Student: How does a binder cover exposed hydrophobic side chains on a helix while satisfying the charges around them and the backbone of a nearby strand? That is the problem posed by this site on a DUF222 domain-containing protein from Actinomycetes.

The target sequence is: MADETAEDSDLVAGERRIDLLRALSYVQTESGPDGEYIVHGDLPPEVAPPFIRAVMRVEAELLLRDAELVTVGNEEPRTPEERRTDAFVALLLRIDDRS

The starting nanobody is: QVQLVESGGGLVQAGGSLRLSCAASGSTFRINAMGWYRQAPGKQRELVAAIISGGDEYYGDFVKGRFTISRGNAKNTVYLQMNSLSVEDTAVYYCAAIVALSPFTAKIYWGQGTQVTVSS

The predicted pose of the binder on its target:
Amino acid sequence: MADETAEDSDLVAGERRIDLLRALSYVQTESGPDGEYIVHGDLPPEVAPPFIRAVMRVEAELLLRDAELVTVGNEEPRTPEERRTDAFVALLLRIDDRS
Amino acid sequence: QVQLVESGGGLVQAGGSLRLSCAASGSTFRINAMGWYRQAPGKQRELVAAIISGGDEYYGDFVKGRFTISRGNAKNTVYLQMNSLSVEDTAVYYCAAIVALSPFTAKIYWGQGTQVTVSS
């Protein structure tokens, strides 16, 4: 018998939001006059894989989008390093977006 | 150090529109995302809209298609077009710039905030 909540079917980048939120509970933030940090801390092996897979999936989505832009000309694709960091930031924004 | 210059807030009647703008200066690093968060009295700060450097757009679920984020001609300038405003949109709107400092470390820079007040 399935007794999971509606949140268990709520996916972000192919992973359950609840699993990603559990991984993020190990992330520290600091607030100050200059800004605040989102710092990815050490993740236990039990919670890290869903987060890592999600970042990799977003990175792959961005890679495909960049390849499409190159095919239509005049576009300079982001570098692999830029794509990885954009993917990380995009995942954080998608986790906060509860649409 | 990234510095954010915000403008465009104010008082508007319900059903009306406002356009916010924000320009970032002083960054020696690529800015991965720019956008707005808002905070109403007694509530937590929440995402309104953000645009990733590569063009990807994200919106808070309360936006429901009423707001549109866009990039200006200058690379570090963003606009938020807010339409169909209601009293529930009354808040301080903070421009944010997000810079990844390493593969999994990011810093958020905040503007000083712009009051948006929607009267019925």

Tutor: Every structure and binding effect here is computed, not measured. Numbering runs sequentially along each chain, without an antibody scheme. At the start, binder Ala50, Ile52, Tyr58 and Ile98 cover a helical patch formed by target Val89, Ala90 and Leu93, while binder Asn32 hydrogen-bonds to target Thr85 and Asp86. Each candidate is compared with the baseline, the best design so far.

Student: Binder Phe104, in CDR3, rests against target Phe51 and Phe88. With isoleucine in place of Phe104, is the modelled complex more or less stable?

Tutor: About equally stable, so the baseline stands. Isoleucine leaves those rings and meets target His40, which may offset the loss.

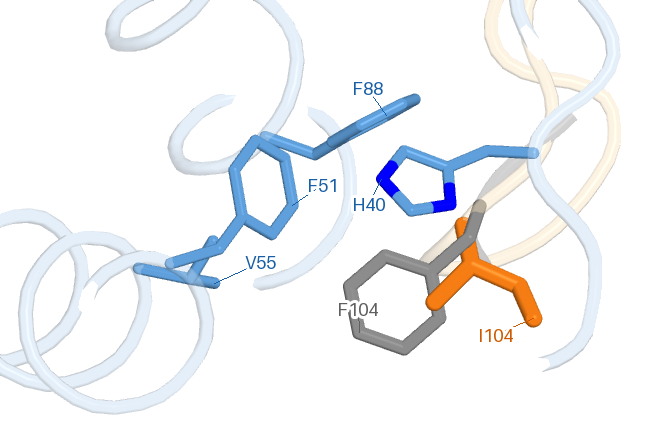
Isoleucine (orange) in place of binder Phe104 (gray), with target His40, Phe51 and Phe88 in blue. In every panel, a dashed line is a polar contact in that particular model; some don't hold up in repeat predictions, and the text doesn't count them.

Student: Binder Ala106, also in CDR3, only grazes target Tyr37, Ile38 and Phe88. What's the predicted binding outcome of phenylalanine in place of Ala106?

Tutor: A reduction. The binder cannot be placed reliably, so there are no new contacts to read. Perhaps a rigid ring is too bulky here.

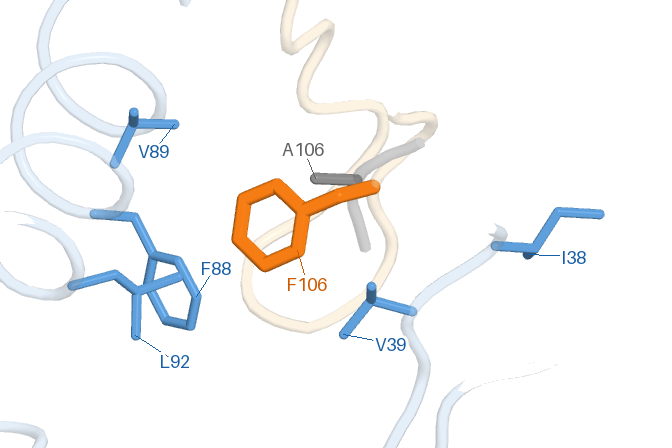
Phenylalanine in place of binder Ala106, near target Val39, Phe88 and Leu92.

Student: In CDR1, binder Arg30 forms salt bridges with target Glu82 and Asp86, though it lies near positive target Arg78. Should I expect asparagine in place of Arg30 to boost binding?

Tutor: No, expect a decline. The pose becomes uncertain, but short, neutral asparagine cannot form salt bridges, which probably outweighs any relief from repulsion.

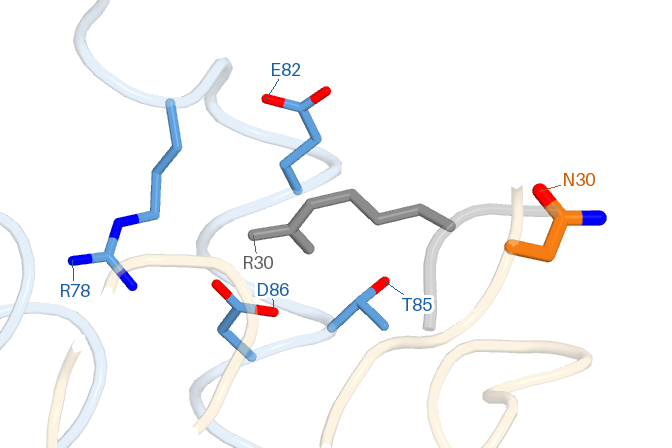
Asparagine in place of binder Arg30, near target Arg78, Glu82 and Asp86.

Student: Binder Ile108, in CDR3, brushes target Gly35 and Glu36. Is asparagine in place of Ile108 a predicted gain, a loss, or neutral?

Tutor: A large loss, with no dependable pose. Such light contacts don't explain it. Possibly the branched, nonpolar isoleucine supports the loop's shape.

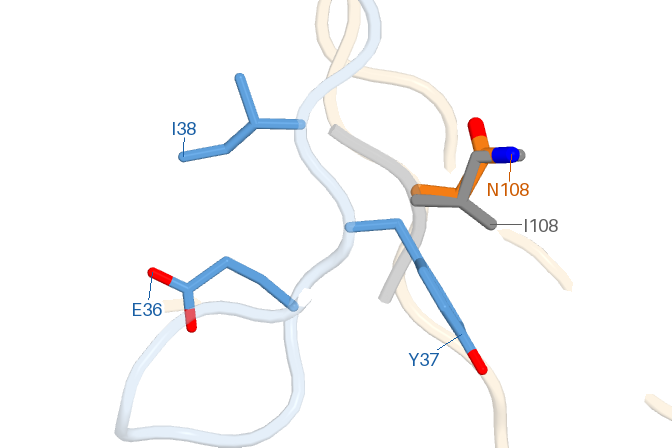
Asparagine in place of binder Ile108, beside target Glu36, Tyr37 and Ile38.

Student: Its neighbour Tyr109 has no lasting contact with the target. Would histidine in place of Tyr109 strengthen the grip?

Tutor: No, predicted binding stays roughly where it is. Histidine touches and hydrogen-bonds to target Glu36, but that may merely replace bonds to water.

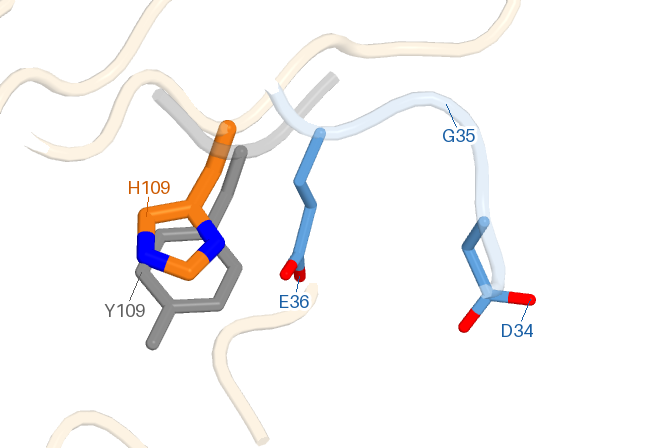
Histidine in place of binder Tyr109, near target Asp34, Gly35 and Glu36.

Student: Binder Tyr58, in CDR2, lies against target Ala90, Leu93 and Arg94. With tryptophan in place of Tyr58, is the complex more or less stable?

Tutor: Less stable, as modelled. Tryptophan keeps Leu93 and Arg94 but loses Ala90. A salt bridge forms between binder Lys107 and target Glu36, while another, between binder Asp56 and target Arg78, disappears. The larger ring may shift how CDR2 sits.

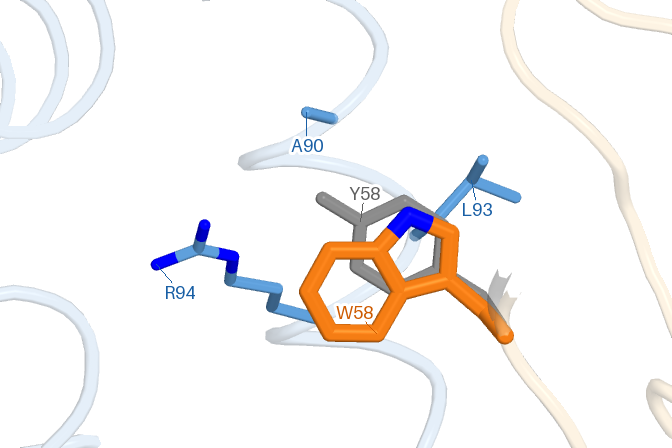
Tryptophan in place of binder Tyr58, with target Ala90, Leu93 and Arg94.

Student: Binder Ala50, in CDR2, touches target Leu93. What's the predicted outcome of methionine in place of Ala50?

Tutor: No meaningful shift. Methionine touches the same leucine, and binder Tyr58 gains a hydrogen bond to target Arg94. Alanine seems sufficient.

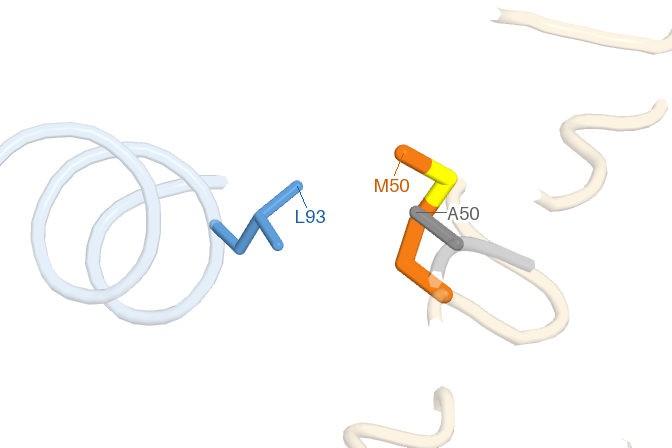
Methionine in place of binder Ala50, beside target Leu93.

Student: Back to binder Tyr109, which lacks a steady partner. Should I expect phenylalanine in place of Tyr109 to boost binding?

Tutor: No, expect no change. Phenylalanine finds no partner either, suggesting that the hydroxyl contributes little. The starting design remains the baseline.

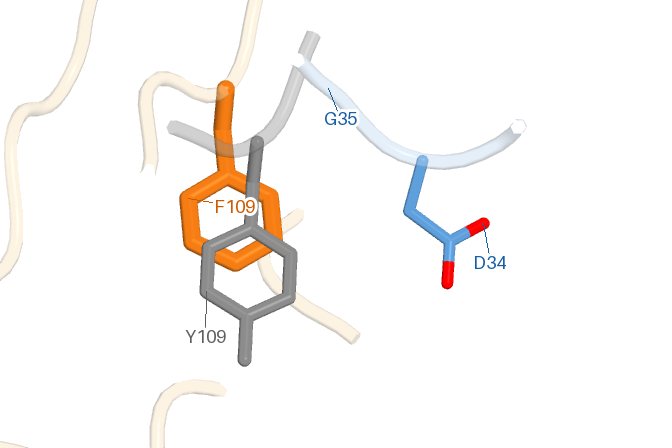
Phenylalanine in place of binder Tyr109, near target Asp34 and Gly35.

Student: Binder Ala106 still just skims target Tyr37, Ile38 and Phe88. How would you label leucine in place of Ala106: gain, loss, or neutral?

Tutor: A predicted gain, and this candidate becomes the baseline. Leucine nestles against target Val39 and Leu92, and its backbone hydrogen-bonds to that of Val39. Elsewhere, binder Tyr37 hydrogen-bonds to target Asp96, and binder Pro103 meets target Phe88. Leucine probably fills space that alanine leaves empty and phenylalanine fits poorly, settling the loop against the strand.

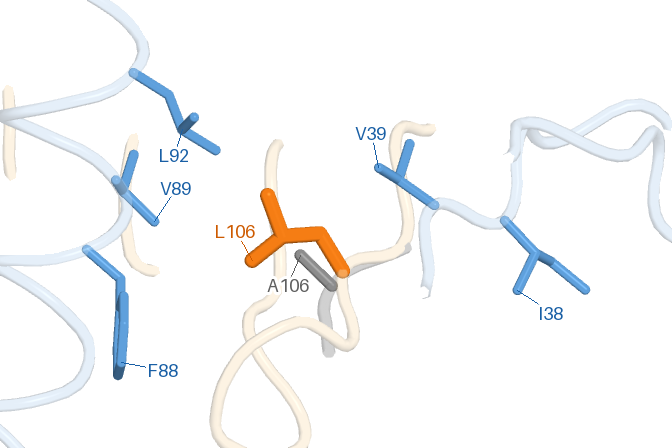
Leucine in place of binder Ala106, near target Val39, Phe88 and Leu92.

Student: Binder Phe104 now contacts target Leu43, Phe51 and Phe88, with a backbone hydrogen bond to target Gly41. Would tryptophan in place of Phe104 strengthen the grip?

Tutor: No, it weakens the predicted grip. Tryptophan keeps the phenylalanines but loses Leu43 and the Gly41 bond, and binder Pro103 leaves Phe88. Despite new contacts elsewhere, including binder Thr105 with target His40, the extra bulk seems to unseat the loop.

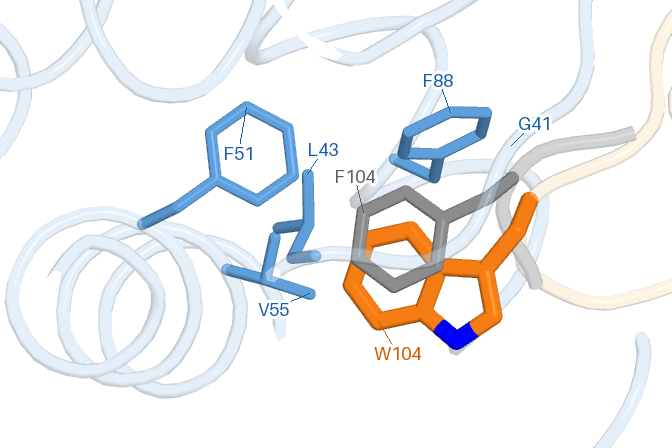
Tryptophan in place of binder Phe104, with target Gly41, Leu43, Phe51 and Phe88.

Student: Binder Ser102, in CDR3, makes no consistent target contact. With glutamate in place of Ser102, is the modelled complex more or less stable?

Tutor: About equally stable. Glutamate only grazes target Glu81 and Thr85, probably too lightly to matter. Binder Leu106 replaces Pro103 against target Phe88, and binder Phe104 loses its backbone bond, with little net effect.

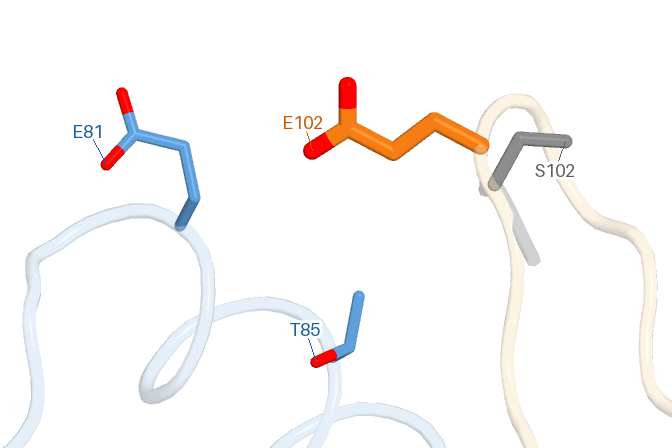
Glutamate in place of binder Ser102, near target Glu81 and Thr85.

Student: Binder Tyr58 still covers target Ala90, Leu93 and Arg94. On this baseline, what's the predicted outcome of tryptophan in place of Tyr58?

Tutor: A large reduction. The Ala90 contact goes again. Binder Ile52 also loses target Val89, and binder Leu106 takes over target Phe88 from Pro103. Tyrosine's size apparently suits this helix face better.

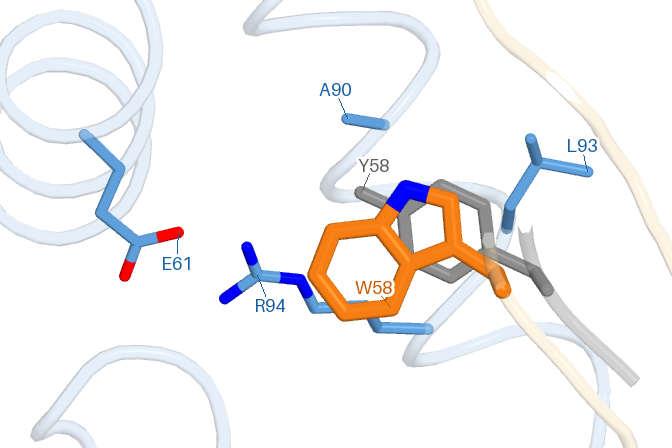
Tryptophan in place of binder Tyr58, near target Glu61, Ala90, Leu93 and Arg94.

Student: Binder Pro103, in CDR3, leans on target Phe88. Should I expect leucine in place of Pro103 to boost binding?

Tutor: Yes, a boost is predicted, and the edit joins Leu106 in the baseline. Leucine keeps the Phe88 contact, which binder Leu106 now shares. Binder Phe104 reaches target Ile52, and binder Asp61 meets target Arg98. Releasing proline's backbone constraint may let the loop wrap the hydrophobic patch more closely.

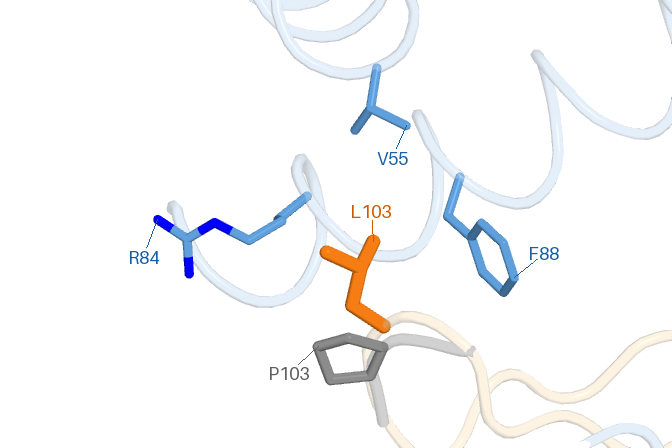
Leucine in place of binder Pro103, with target Val55, Arg84 and Phe88.

Student: Binder Ser102 now brushes target Thr85 and Phe88. Is glutamate in place of Ser102 a gain, a loss, or neutral here?

Tutor: Neutral, by prediction. Glutamate makes the same faint contacts. Binder Leu47 picks up target Leu93, while binder Asp61 lets go of target Arg98. Position 102 seems peripheral.

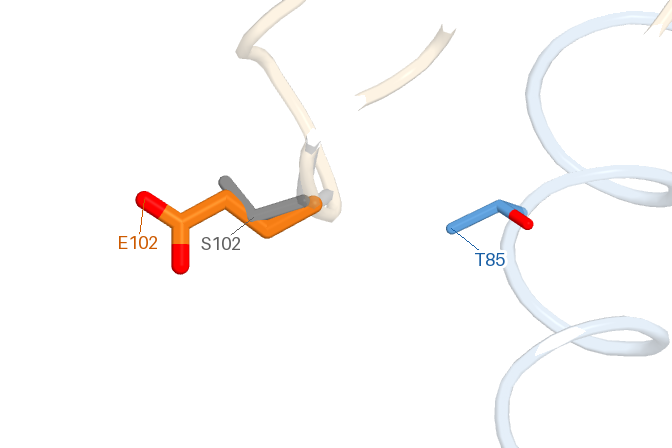
Glutamate in place of binder Ser102, beside target Thr85.

Student: The binder's own Ile52, in CDR2, now only skims target Arg78, Asp86, Val89, Ala90 and Leu93. Would leucine in place of Ile52 strengthen the grip?

Tutor: No, modelled binding stays about level. Leucine settles against target Leu62, Asp86 and Val89, and binder Arg71 forms a salt bridge with target Glu75. The contacts don't explain why no benefit follows.

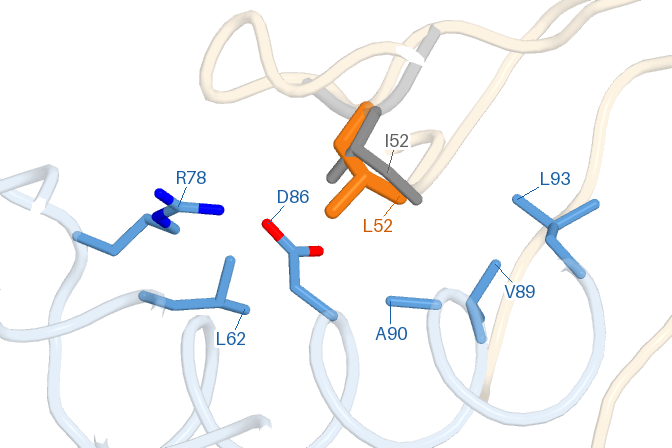
Leucine in place of binder Ile52, near target Leu62, Asp86 and Val89.

Student: Binder Phe104 sits among target Leu43, Phe51, Ile52 and Phe88, its backbone bonded to target Gly41. With tyrosine in place of Phe104, is the complex more or less stable?

Tutor: Less stable, in the prediction. Tyrosine keeps Gly41, Leu43 and Phe51 but loses Ile52 and Phe88, although binder Thr105 gains a hydrogen bond to target His40. A hydroxyl is probably costly to fit into this nonpolar pocket.

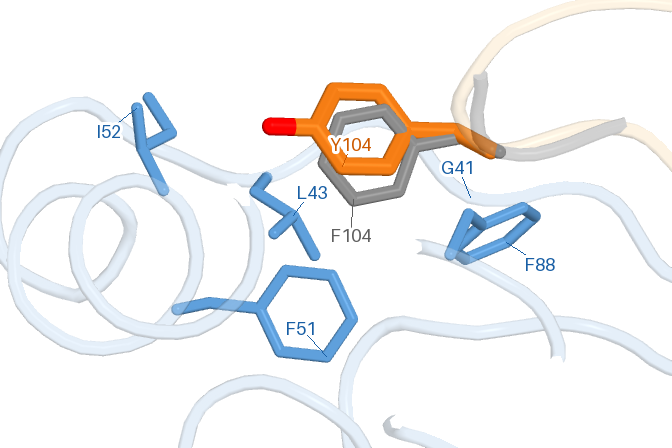
Tyrosine in place of binder Phe104, with target Leu43, Phe51, Ile52 and Phe88.

Student: Binder Arg30 still pairs with target Glu82 and Asp86, close to target Arg78. What's the predicted outcome of asparagine in place of Arg30 now?

Tutor: A large reduction. Asparagine holds no steady contact with the target. The salt bridges appear to matter even with CDR3 better packed.

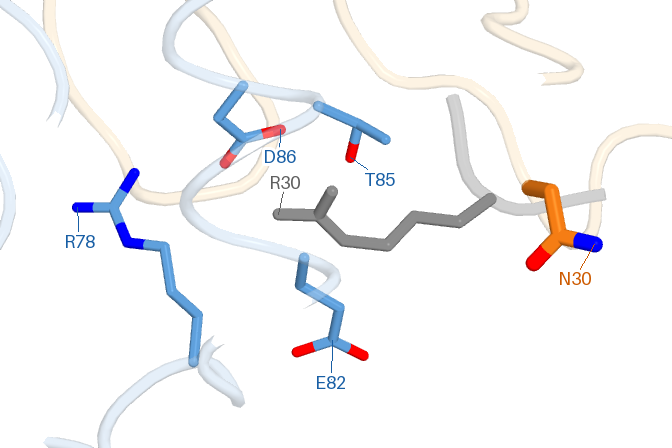
Asparagine in place of binder Arg30, with target Arg78, Glu82, Thr85 and Asp86.

Student: Binder Gly55, in CDR2, lightly touches target Arg65. Should I expect glutamine in place of Gly55 to boost binding?

Tutor: No, expect no change. Glutamine finds no lasting partner and probably faces solvent, so the baseline stands.

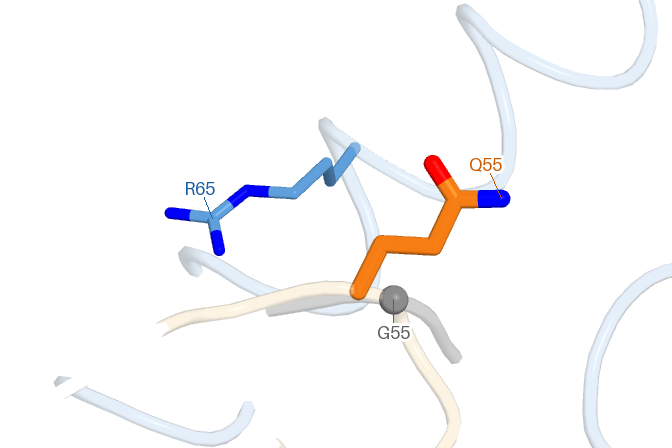
Glutamine in place of binder Gly55, near target Arg65.

Student: Which design comes out best overall?

Tutor: The one with leucine in place of both Pro103 and Ala106. It is predicted to bind far better than the start, and its interface is modelled with confidence.

Its sequence is: QVQLVESGGGLVQAGGSLRLSCAASGSTFRINAMGWYRQAPGKQRELVAAIISGGDEYYGDFVKGRFTISRGNAKNTVYLQMNSLSVEDTAVYYCAAIVALSLFTLKIYWGQGTQVTVSS

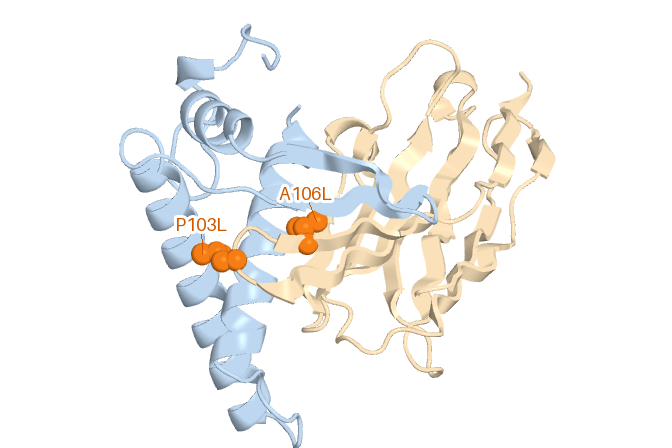
The final complex, with the target pale blue, the binder pale orange, and binder Leu103 and Leu106 as orange spheres.

Student: So what does this target want from a binder?

Tutor: The predictions favor well-fitted nonpolar side chains around target Phe88: leucine at binder positions 103 and 106, and phenylalanine at 104, although isoleucine there does about as well in the starting design. Backbone hydrogen bonds accompany this packing, joining binder Phe104, Leu106 and Ile108 to target Gly41, Val39 and Tyr37, respectively.

Along the helix, they favor a long, positive side chain at binder position 30 for target Glu82 and Asp86, and tyrosine at 58 over target Ala90, Leu93 and Arg94. Binder Asn32, Tyr37, Asp56 and Asp61 add polar contacts, though no candidate tests them.

They argue against phenylalanine at binder position 106, tryptophan at 58 or 104, tyrosine at 104, and asparagine at 30 or 108. The edits tried at 50, 52, 55, 102 and 109 change little, even when they add contacts. Predicted binding benefits most from filling the hydrophobic patch without crowding it, while keeping the arginine paired with the target's acids.